The site to be covered on ketosteroid isomerase is chemically mixed. Its helices and loops present acidic and basic side chains close together, interspersed with nonpolar patches and exposed backbone. A binder has to cover the nonpolar surface while finding partners for the polar groups it takes out of water. Every structure and binding effect described here is predicted by computation, not measured.

Target sequence: MVAAAAPPAIAQARKQEDTPITVQSDEAKNKEIIREGFAKWANGTGSFFDLLADDVEWTITGSSPISKTYTSRQQFLEEAIAPINERLSVRIVPSVRGIYADGDMVIALWDGTATAKDGKPYNNIYSWYMTLKNGRIVKVVAFFDTIDLADLWRRIPSE

Starting binder, a 64-residue minibinder: MSEEERRALILQFVELMYLYKFYVERGNEEAAKRFLARKAVQELYRELLENGIDPDEVIREYLF

A model of the two together, with the target as the first chain:
């Protein structure tokens, strides 16, 4: 194949990423939505979980006290988020390592730092695979260190 | 208490209270009232008051 011919600038731009322009625009938009959500969470100016669809499917992987598939924002807030926050004396503050996209999926790799009610750290590392539709998160597969989560549960039992 | 410690306590309360905001915004007054009565919420309410911070003012300023 003769690659020396200089095609129009438009043709060369398309070939560079081998990804349709429409998909690239949606990916950039979705990444920015997620980036802004993490920024608001970190700064204390909003809840990341406002991005969730009401009927979101959120799967926490592994084998921990909260590892299961939640089938609504309400269930996830009540059964995962609130129980975590109730065990902390200093909330989780996220620090994003990277945000990546593939089609409608955005992947965030991030560190959480917090303090449990016993005064000792609760730190974890997370990888969230988030599928977006119309600017809302409709599906998540979430990984974190379930040993550290189980340790938090053991250190700070439920009310 | 330092300004950093004060801000951290406020934000800890705000983070816990997002579920309360969720209930209020959906008009679920019963769930909102039950959430306020939870031990963890009442403990943090008291801690704010002990440090000269009005929890009702925090709710108005940060959540709504």
């Amino acid at each position: 194949m003769v690659a020396a011919a200089a095609p129009p600038a438009i043709a060369q731009a398309r070939k560079q990423e081998d990804t349709p322009i429409t998909v690239q625009s949606d990916e950039a938009k979705n990444k920015e939505i997620i980036r802004e959500g993490f920024a608001k969470w970190a700064n204390g100016t909003g809840s990341f979980f406002d991005l969730l669809a009401d009927d979101v499917e959120w799967t926490i992987t592994g084998s921990s006290p909260i590892s299961k598939t939640y089938t609504s924002r309400q269930q996830f807030l009540e059964e995962a988020i609130a129980p975590i926050n109730e065990r902390l004396s200093v909330r989780i503050v996220p620090s994003v390592r990277g945000i990546y996209a593939d089609g409608d999926m955005v992947i965030a790799l991030w560190d959480g730092t917090a303090t449990a009610k016993d005064g000792k750290p609760y730190n974890n590392i997370y990888s969230w695979y988030m599928t977006l539709k119309n600017g809302r998160i409709v599906k998540v597969v979430a990984f974190f260190d379930t040993i550290d989560l189980a340790d938090l549960w053991r250190r700070i039992p439920s009310e | 208490m330092s300004e950093e410690e004060r801000r951290a306590l406020i934000l800890q309360f705000v983070e816990l209270m997002y579920l309360y905001k969720f209930y209020v915004e959906r008009g679920n007054e019963e769930a909102a009232k039950r959430f306020l009565a939870r031990k963890a919420v009442q403990e943090l309410y008291r801690e704010l008051l002990e440090n000269g911070i009005d929890p009702d003012e925090v709710i108005r300023e940060y959540l709504f």

The binder lays its first helix along the site, with further contacts from a loop and the third helix. This starting design is the first lead, and each variant is made from the current lead and compared with it.

## Design 1: Q12K/L19K

Both edits fall in the first helix. Binder Gln12 hydrogen-bonds to the backbone of target Leu88 and Arg91 and lies against Ser89 and Val90, while binder Leu19 rests on target Leu77 and Glu78. Predicted affinity falls sharply, and the model cannot place the binder reliably. A lysine near Arg91 may be repelled, and another may cover Leu77 poorly, but their effects cannot be separated.

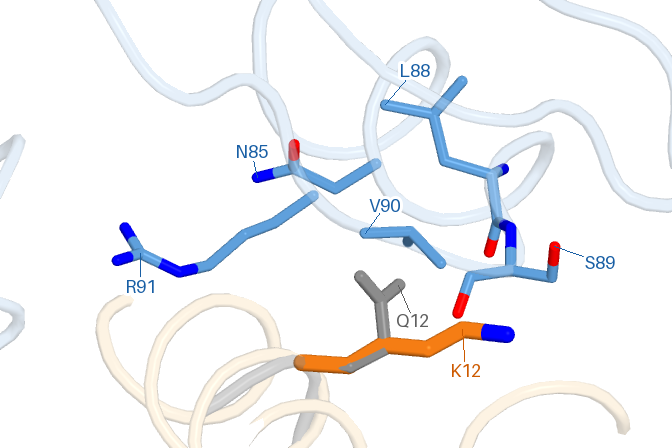
Q12K near target Leu88, Ser89, Val90 and Arg91, with the old side chain gray, the new one orange and target residues blue. Here and below, any dashes link polar atoms that lie close in one sampled model; the text counts only contacts that most of the models share.

## Design 2: L11V

Binder Leu11, in the first helix, sits against target Gly44 and Arg91. Valine is strongly disfavored by the calculation. It makes no lasting contact, and the binder shifts, losing its hydrogen bonds from Arg7 to target Asn43 and from Gln12 to target Leu88. The shorter side chain probably cannot reach the surface that steadies this end of the helix.

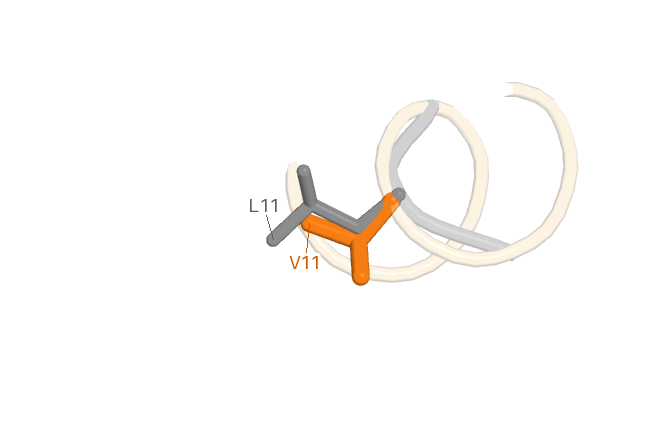
L11V, with no target residue near enough to draw.

## Design 3: R7K

Early in the first helix, binder Arg7 donates a hydrogen bond to the backbone of target Asn43. With lysine, the binder is much less likely to bind, by the model, and no dependable pose emerges. Since the charge is unchanged, the reach and hydrogen-bonding geometry of the guanidinium group seem to matter.

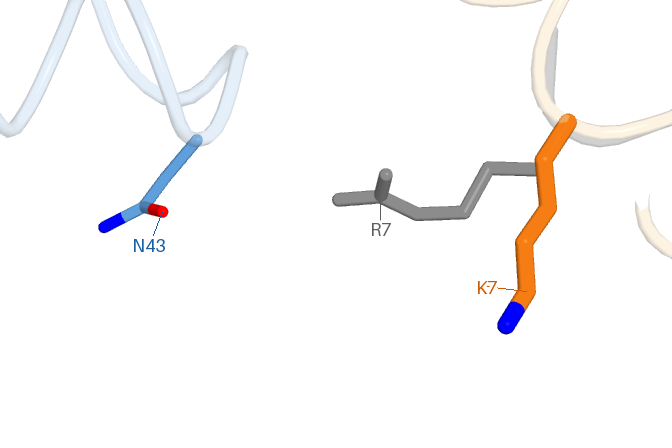
R7K beside target Asn43.

## Design 4: F35I/R38K

Binder Phe35, in the second helix, grazes target Glu86, and Arg38 in the following loop forms a salt bridge with it. The pair is predicted to weaken binding greatly, leaving the pose uncertain. Lysine may hold the carboxylate less well, or isoleucine may disturb the binder's own packing.

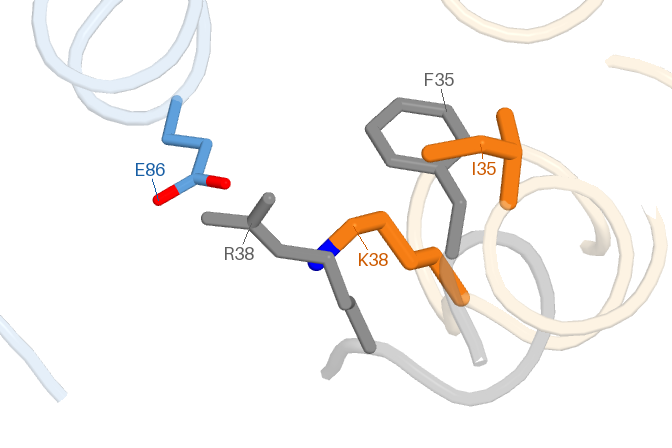
F35I/R38K around target Glu86.

## Design 5: Y18D

Midway along the first helix, binder Tyr18 lies over target Gly46 and Ser47. The modelled interface improves, and this design becomes the current lead. Asp18 hydrogen-bonds to Ser47, and binder Lys21 gains a salt bridge with target Asp50. These polar pairings apparently outweigh both the lost ring and the closeness of Asp18 to the like-charged Asp50.

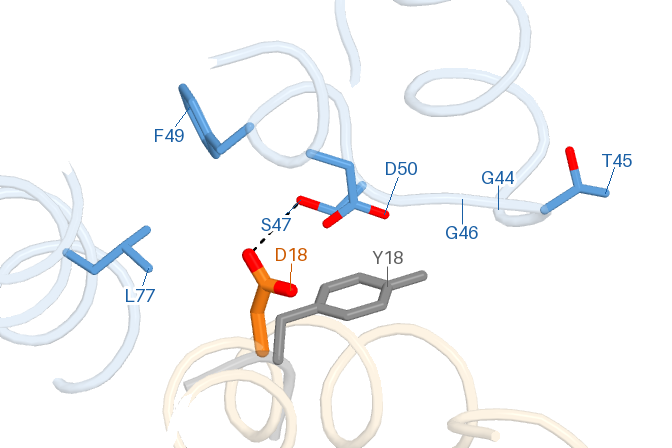
Y18D near target Gly46, Ser47 and Asp50.

## Design 6: A31G

Binder Ala31 sits in the second helix without a persistent target contact. Predicted affinity is essentially unchanged, and the edit is not kept. Glycine also stays clear of the target, and any cost to helix stability does not show.

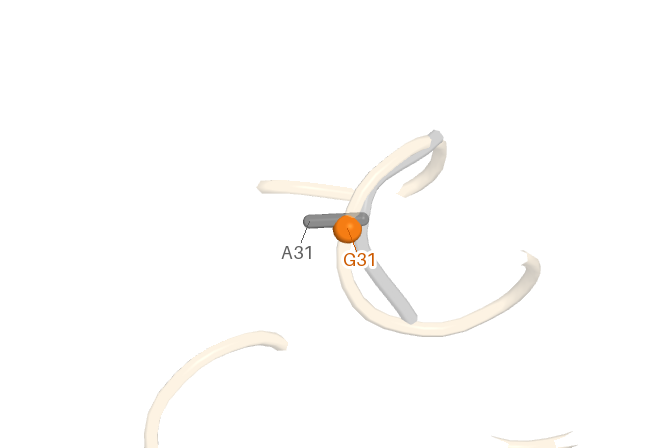
A31G, with no target residue close enough to show.

## Design 7: Q12E

In the current lead, binder Gln12 hydrogen-bonds to the backbone of target Leu88 and touches Ser89. Glutamate is predicted to weaken binding severely, and the complex has no trustworthy arrangement. The shape is nearly the same, but a carboxylate cannot donate a hydrogen bond to a backbone carbonyl, which is a likely cause.

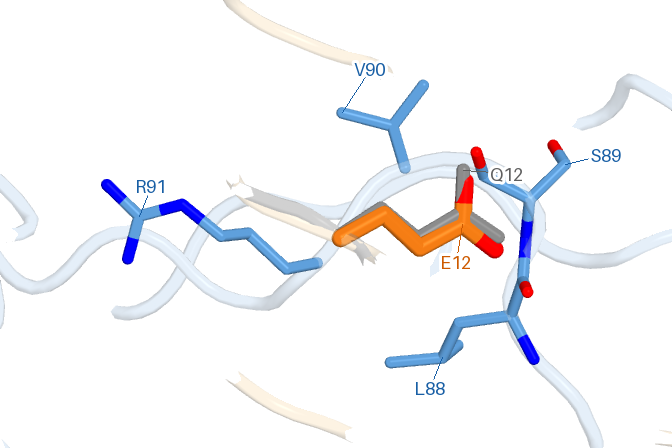
Q12E beside target Leu88, Ser89, Val90 and Arg91.

## Design 8: L11D/Q12W

These edits replace binder Leu11, which contacts target Gly44 and Arg91, and binder Gln12, which meets target Leu88 and Ser89. The modelled interface deteriorates badly, with no settled pose. Aspartate removes nonpolar reach and tryptophan puts a bulky ring in place of an amide, so either could be responsible.

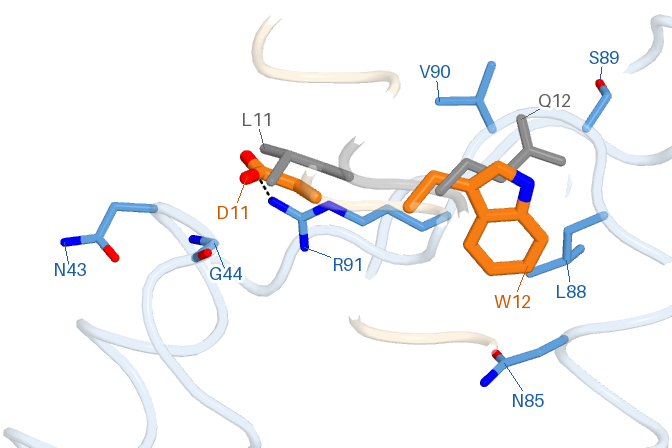
L11D/Q12W near target Gly44, Leu88, Ser89 and Arg91.

## Design 9: E15D/F22D

In the first helix, binder Glu15 hydrogen-bonds to target Trp41 and forms a salt bridge with Arg91. Binder Phe22 covers target Arg73, Gln74 and Leu77. The calculation has no real preference between this variant and the current lead, which stays.

Asp15 keeps the salt bridge and loses the Trp41 bond, while a backbone hydrogen bond to target Asn85 appears. Asp22 still touches Leu77, pairs with Arg73 and hydrogen-bonds to Gln74. Elsewhere, binder Lys39 loses its backbone bond to target Glu159. The new polar contacts may offset the losses, though neither edit is tested alone.

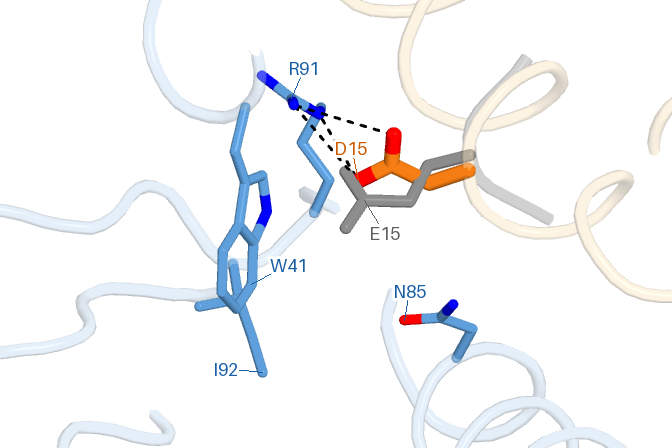
E15D with target Trp41, Asn85 and Arg91.

## Design 10: Y23F/R38P

Binder Tyr23, in the first helix, leans on target Glu78 and hydrogen-bonds to it, while binder Arg38 pairs with target Glu86. Predicted affinity drops steeply, and the binder's position becomes uncertain. Each edit removes a partner for a target carboxylate, and proline may also distort the loop.

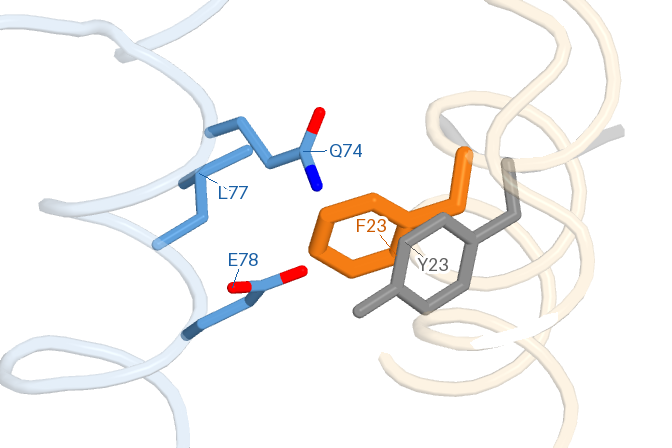
Y23F near target Gln74, Leu77 and Glu78.

## Design 11: L16D

Binder Leu16 extends from the first helix onto target Asn85 and Glu86. The calculation heavily disfavors aspartate and finds no reliable pose. The edit probably gives up close packing while pressing a negative charge against Glu86.

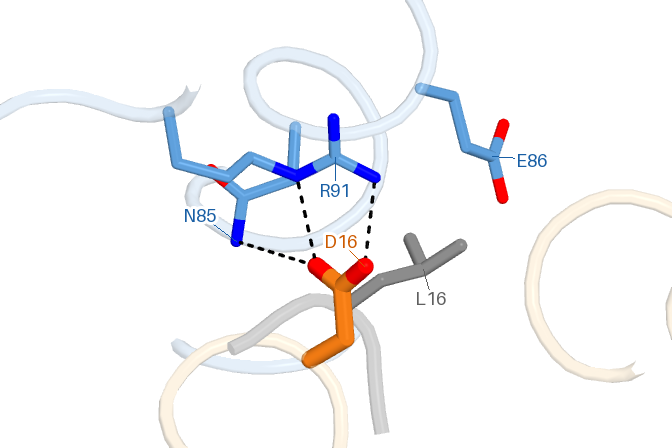
L16D beside target Asn85, Glu86 and Arg91.

## Design 12: F22Y

This edit adds a hydroxyl to binder Phe22, whose ring lies on target Arg73, Gln74 and Leu77. The variant is less likely to bind, by the model. Tyrosine touches the same residues, so the contacts do not explain the decline. Its hydroxyl finds no hydrogen bond with the target and may be costly to take out of water.

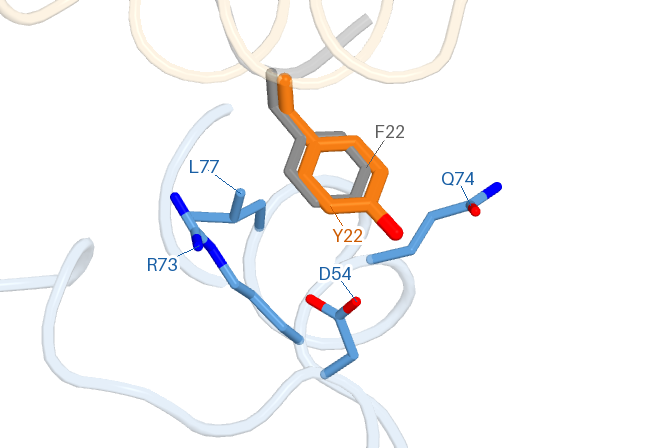
F22Y against target Arg73, Gln74 and Leu77.

## Design 13: Q12A/E15K

Binder Gln12 bonds to the backbone of target Leu88, and binder Glu15 engages target Trp41 and Arg91. Changing both brings a large fall in predicted affinity and an unresolved pose. Alanine cannot make the side-chain hydrogen bond, and lysine would face Arg91 with a like charge. Both are plausible causes.

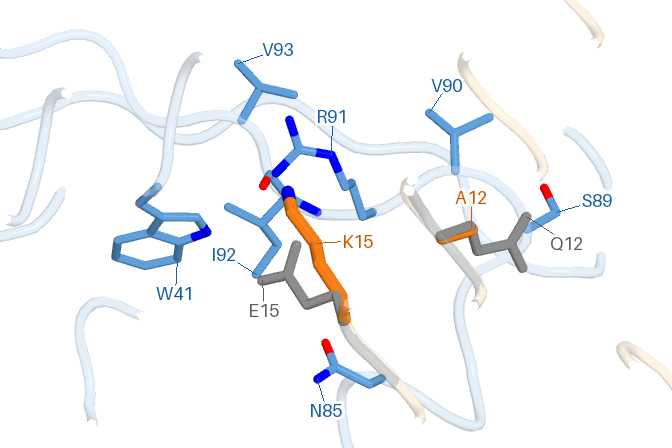
Q12A/E15K near target Trp41, Ser89 and Arg91.

## Design 14: L11A/Y23Q

Binder Leu11 meets target Gly44 and Arg91, and binder Tyr23, farther along the helix, meets target Glu78. The modelled interface deteriorates sharply, with no convincing placement. Alanine is even shorter than the valine tried earlier, and glutamine lacks tyrosine's broad ring, so packing may suffer at either end.

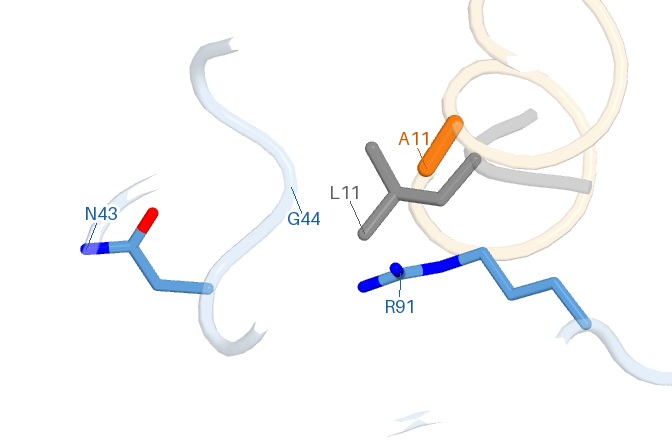
L11A near target Asn43, Gly44 and Arg91.

## Design 15: A40V

In the third helix, binder Ala40 nestles against target Glu86. Valine is predicted to weaken binding. It keeps that contact, but binder Glu43 loses its salt bridge with target Lys117. The branched side chain may nudge this helix out of position.

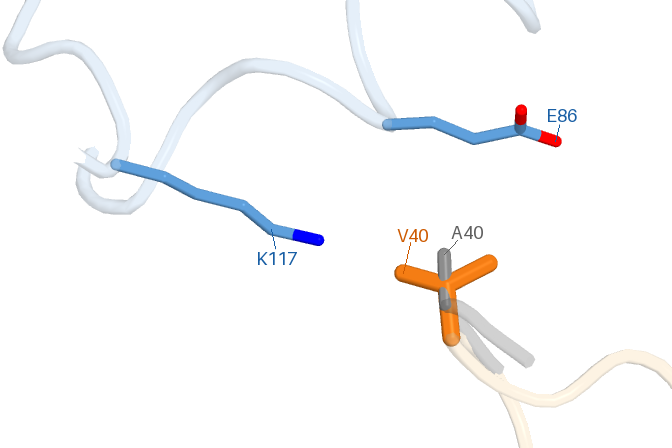
A40V with target Glu86 and Lys117.

## Design 16: F22I

Isoleucine replaces binder Phe22 over target Arg73, Gln74 and Leu77. Binding becomes far less likely in the model, and no pose is well supported. Nonpolar character alone seems insufficient: isoleucine offers neither phenylalanine's flat face nor the polar contacts that aspartate makes in design 9.

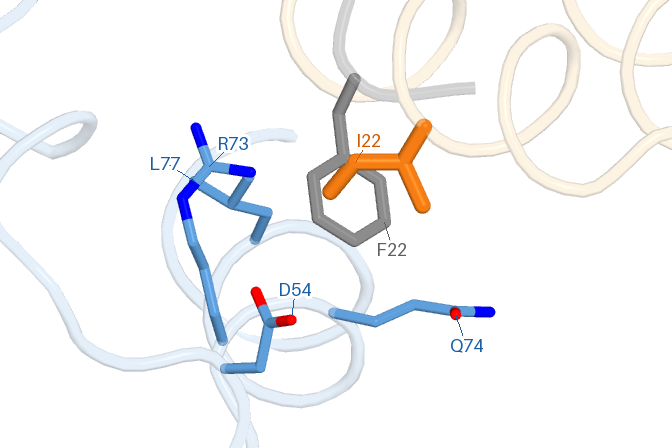
F22I near target Arg73, Gln74 and Leu77.

## Design 17: E29L/F35Y

Both positions lie in the second helix, where binder Glu29 has no regular target contact and binder Phe35 only brushes target Glu86. Predicted affinity rises, and this design becomes the current lead. Leu29 remains off the interface, and Tyr35 lightly touches target Ala82 as well as Glu86. Such small contact changes do not explain the gain, and neither edit can be credited alone.

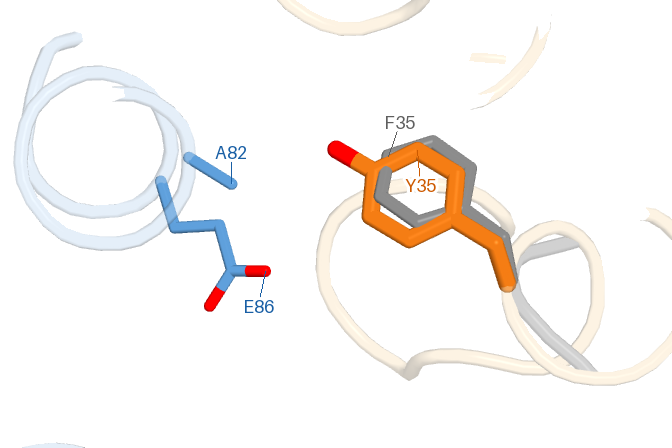
F35Y beside target Ala82 and Glu86.

## What the target wants

The best design overall is design 17, which carries Y18D/E29L/F35Y. It is favored over the starting binder by the calculation, and its interface is predicted with confidence.

Final sequence: MSEEERRALILQFVELMDLYKFYVERGNLEAAKRYLARKAVQELYRELLENGIDPDEVIREYLF

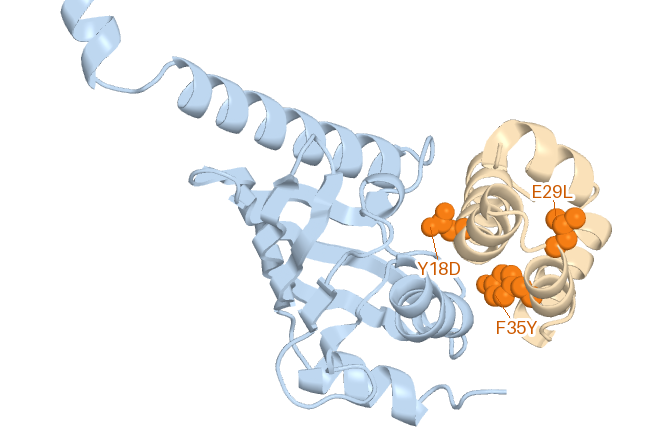
The whole final complex, with the target pale blue, the binder pale orange and side chains that differ from the start as orange spheres.

The predictions favor a first helix that carries most of the interface. Single edits support keeping arginine at binder position 7 for the backbone of target Asn43, leucine at 11 for Gly44 and Arg91, and glutamine at 12 for the backbone around Leu88. They also support leucine at 16 against target Asn85 and Glu86, and a small hydrogen-bond acceptor at 18 for Ser47, with binder Lys21 pairing with target Asp50. At 22, phenylalanine is preferred to tyrosine or isoleucine, while aspartate is tolerated alongside E15D.

Paired edits give less certain support for an acid at binder position 15 facing target Arg91, leucine at 19 on Leu77, tyrosine at 23 for Glu78 and arginine at 38 for Glu86. Binder Leu29 and Tyr35 are favored as a pair.

The predictions argue against shortening binder Leu11, placing an acid at 12 or 16, or enlarging Ala40 to valine. Even conservative swaps such as R7K are strongly disfavored, which suggests that this site depends on side-chain reach and hydrogen-bond geometry as well as charge.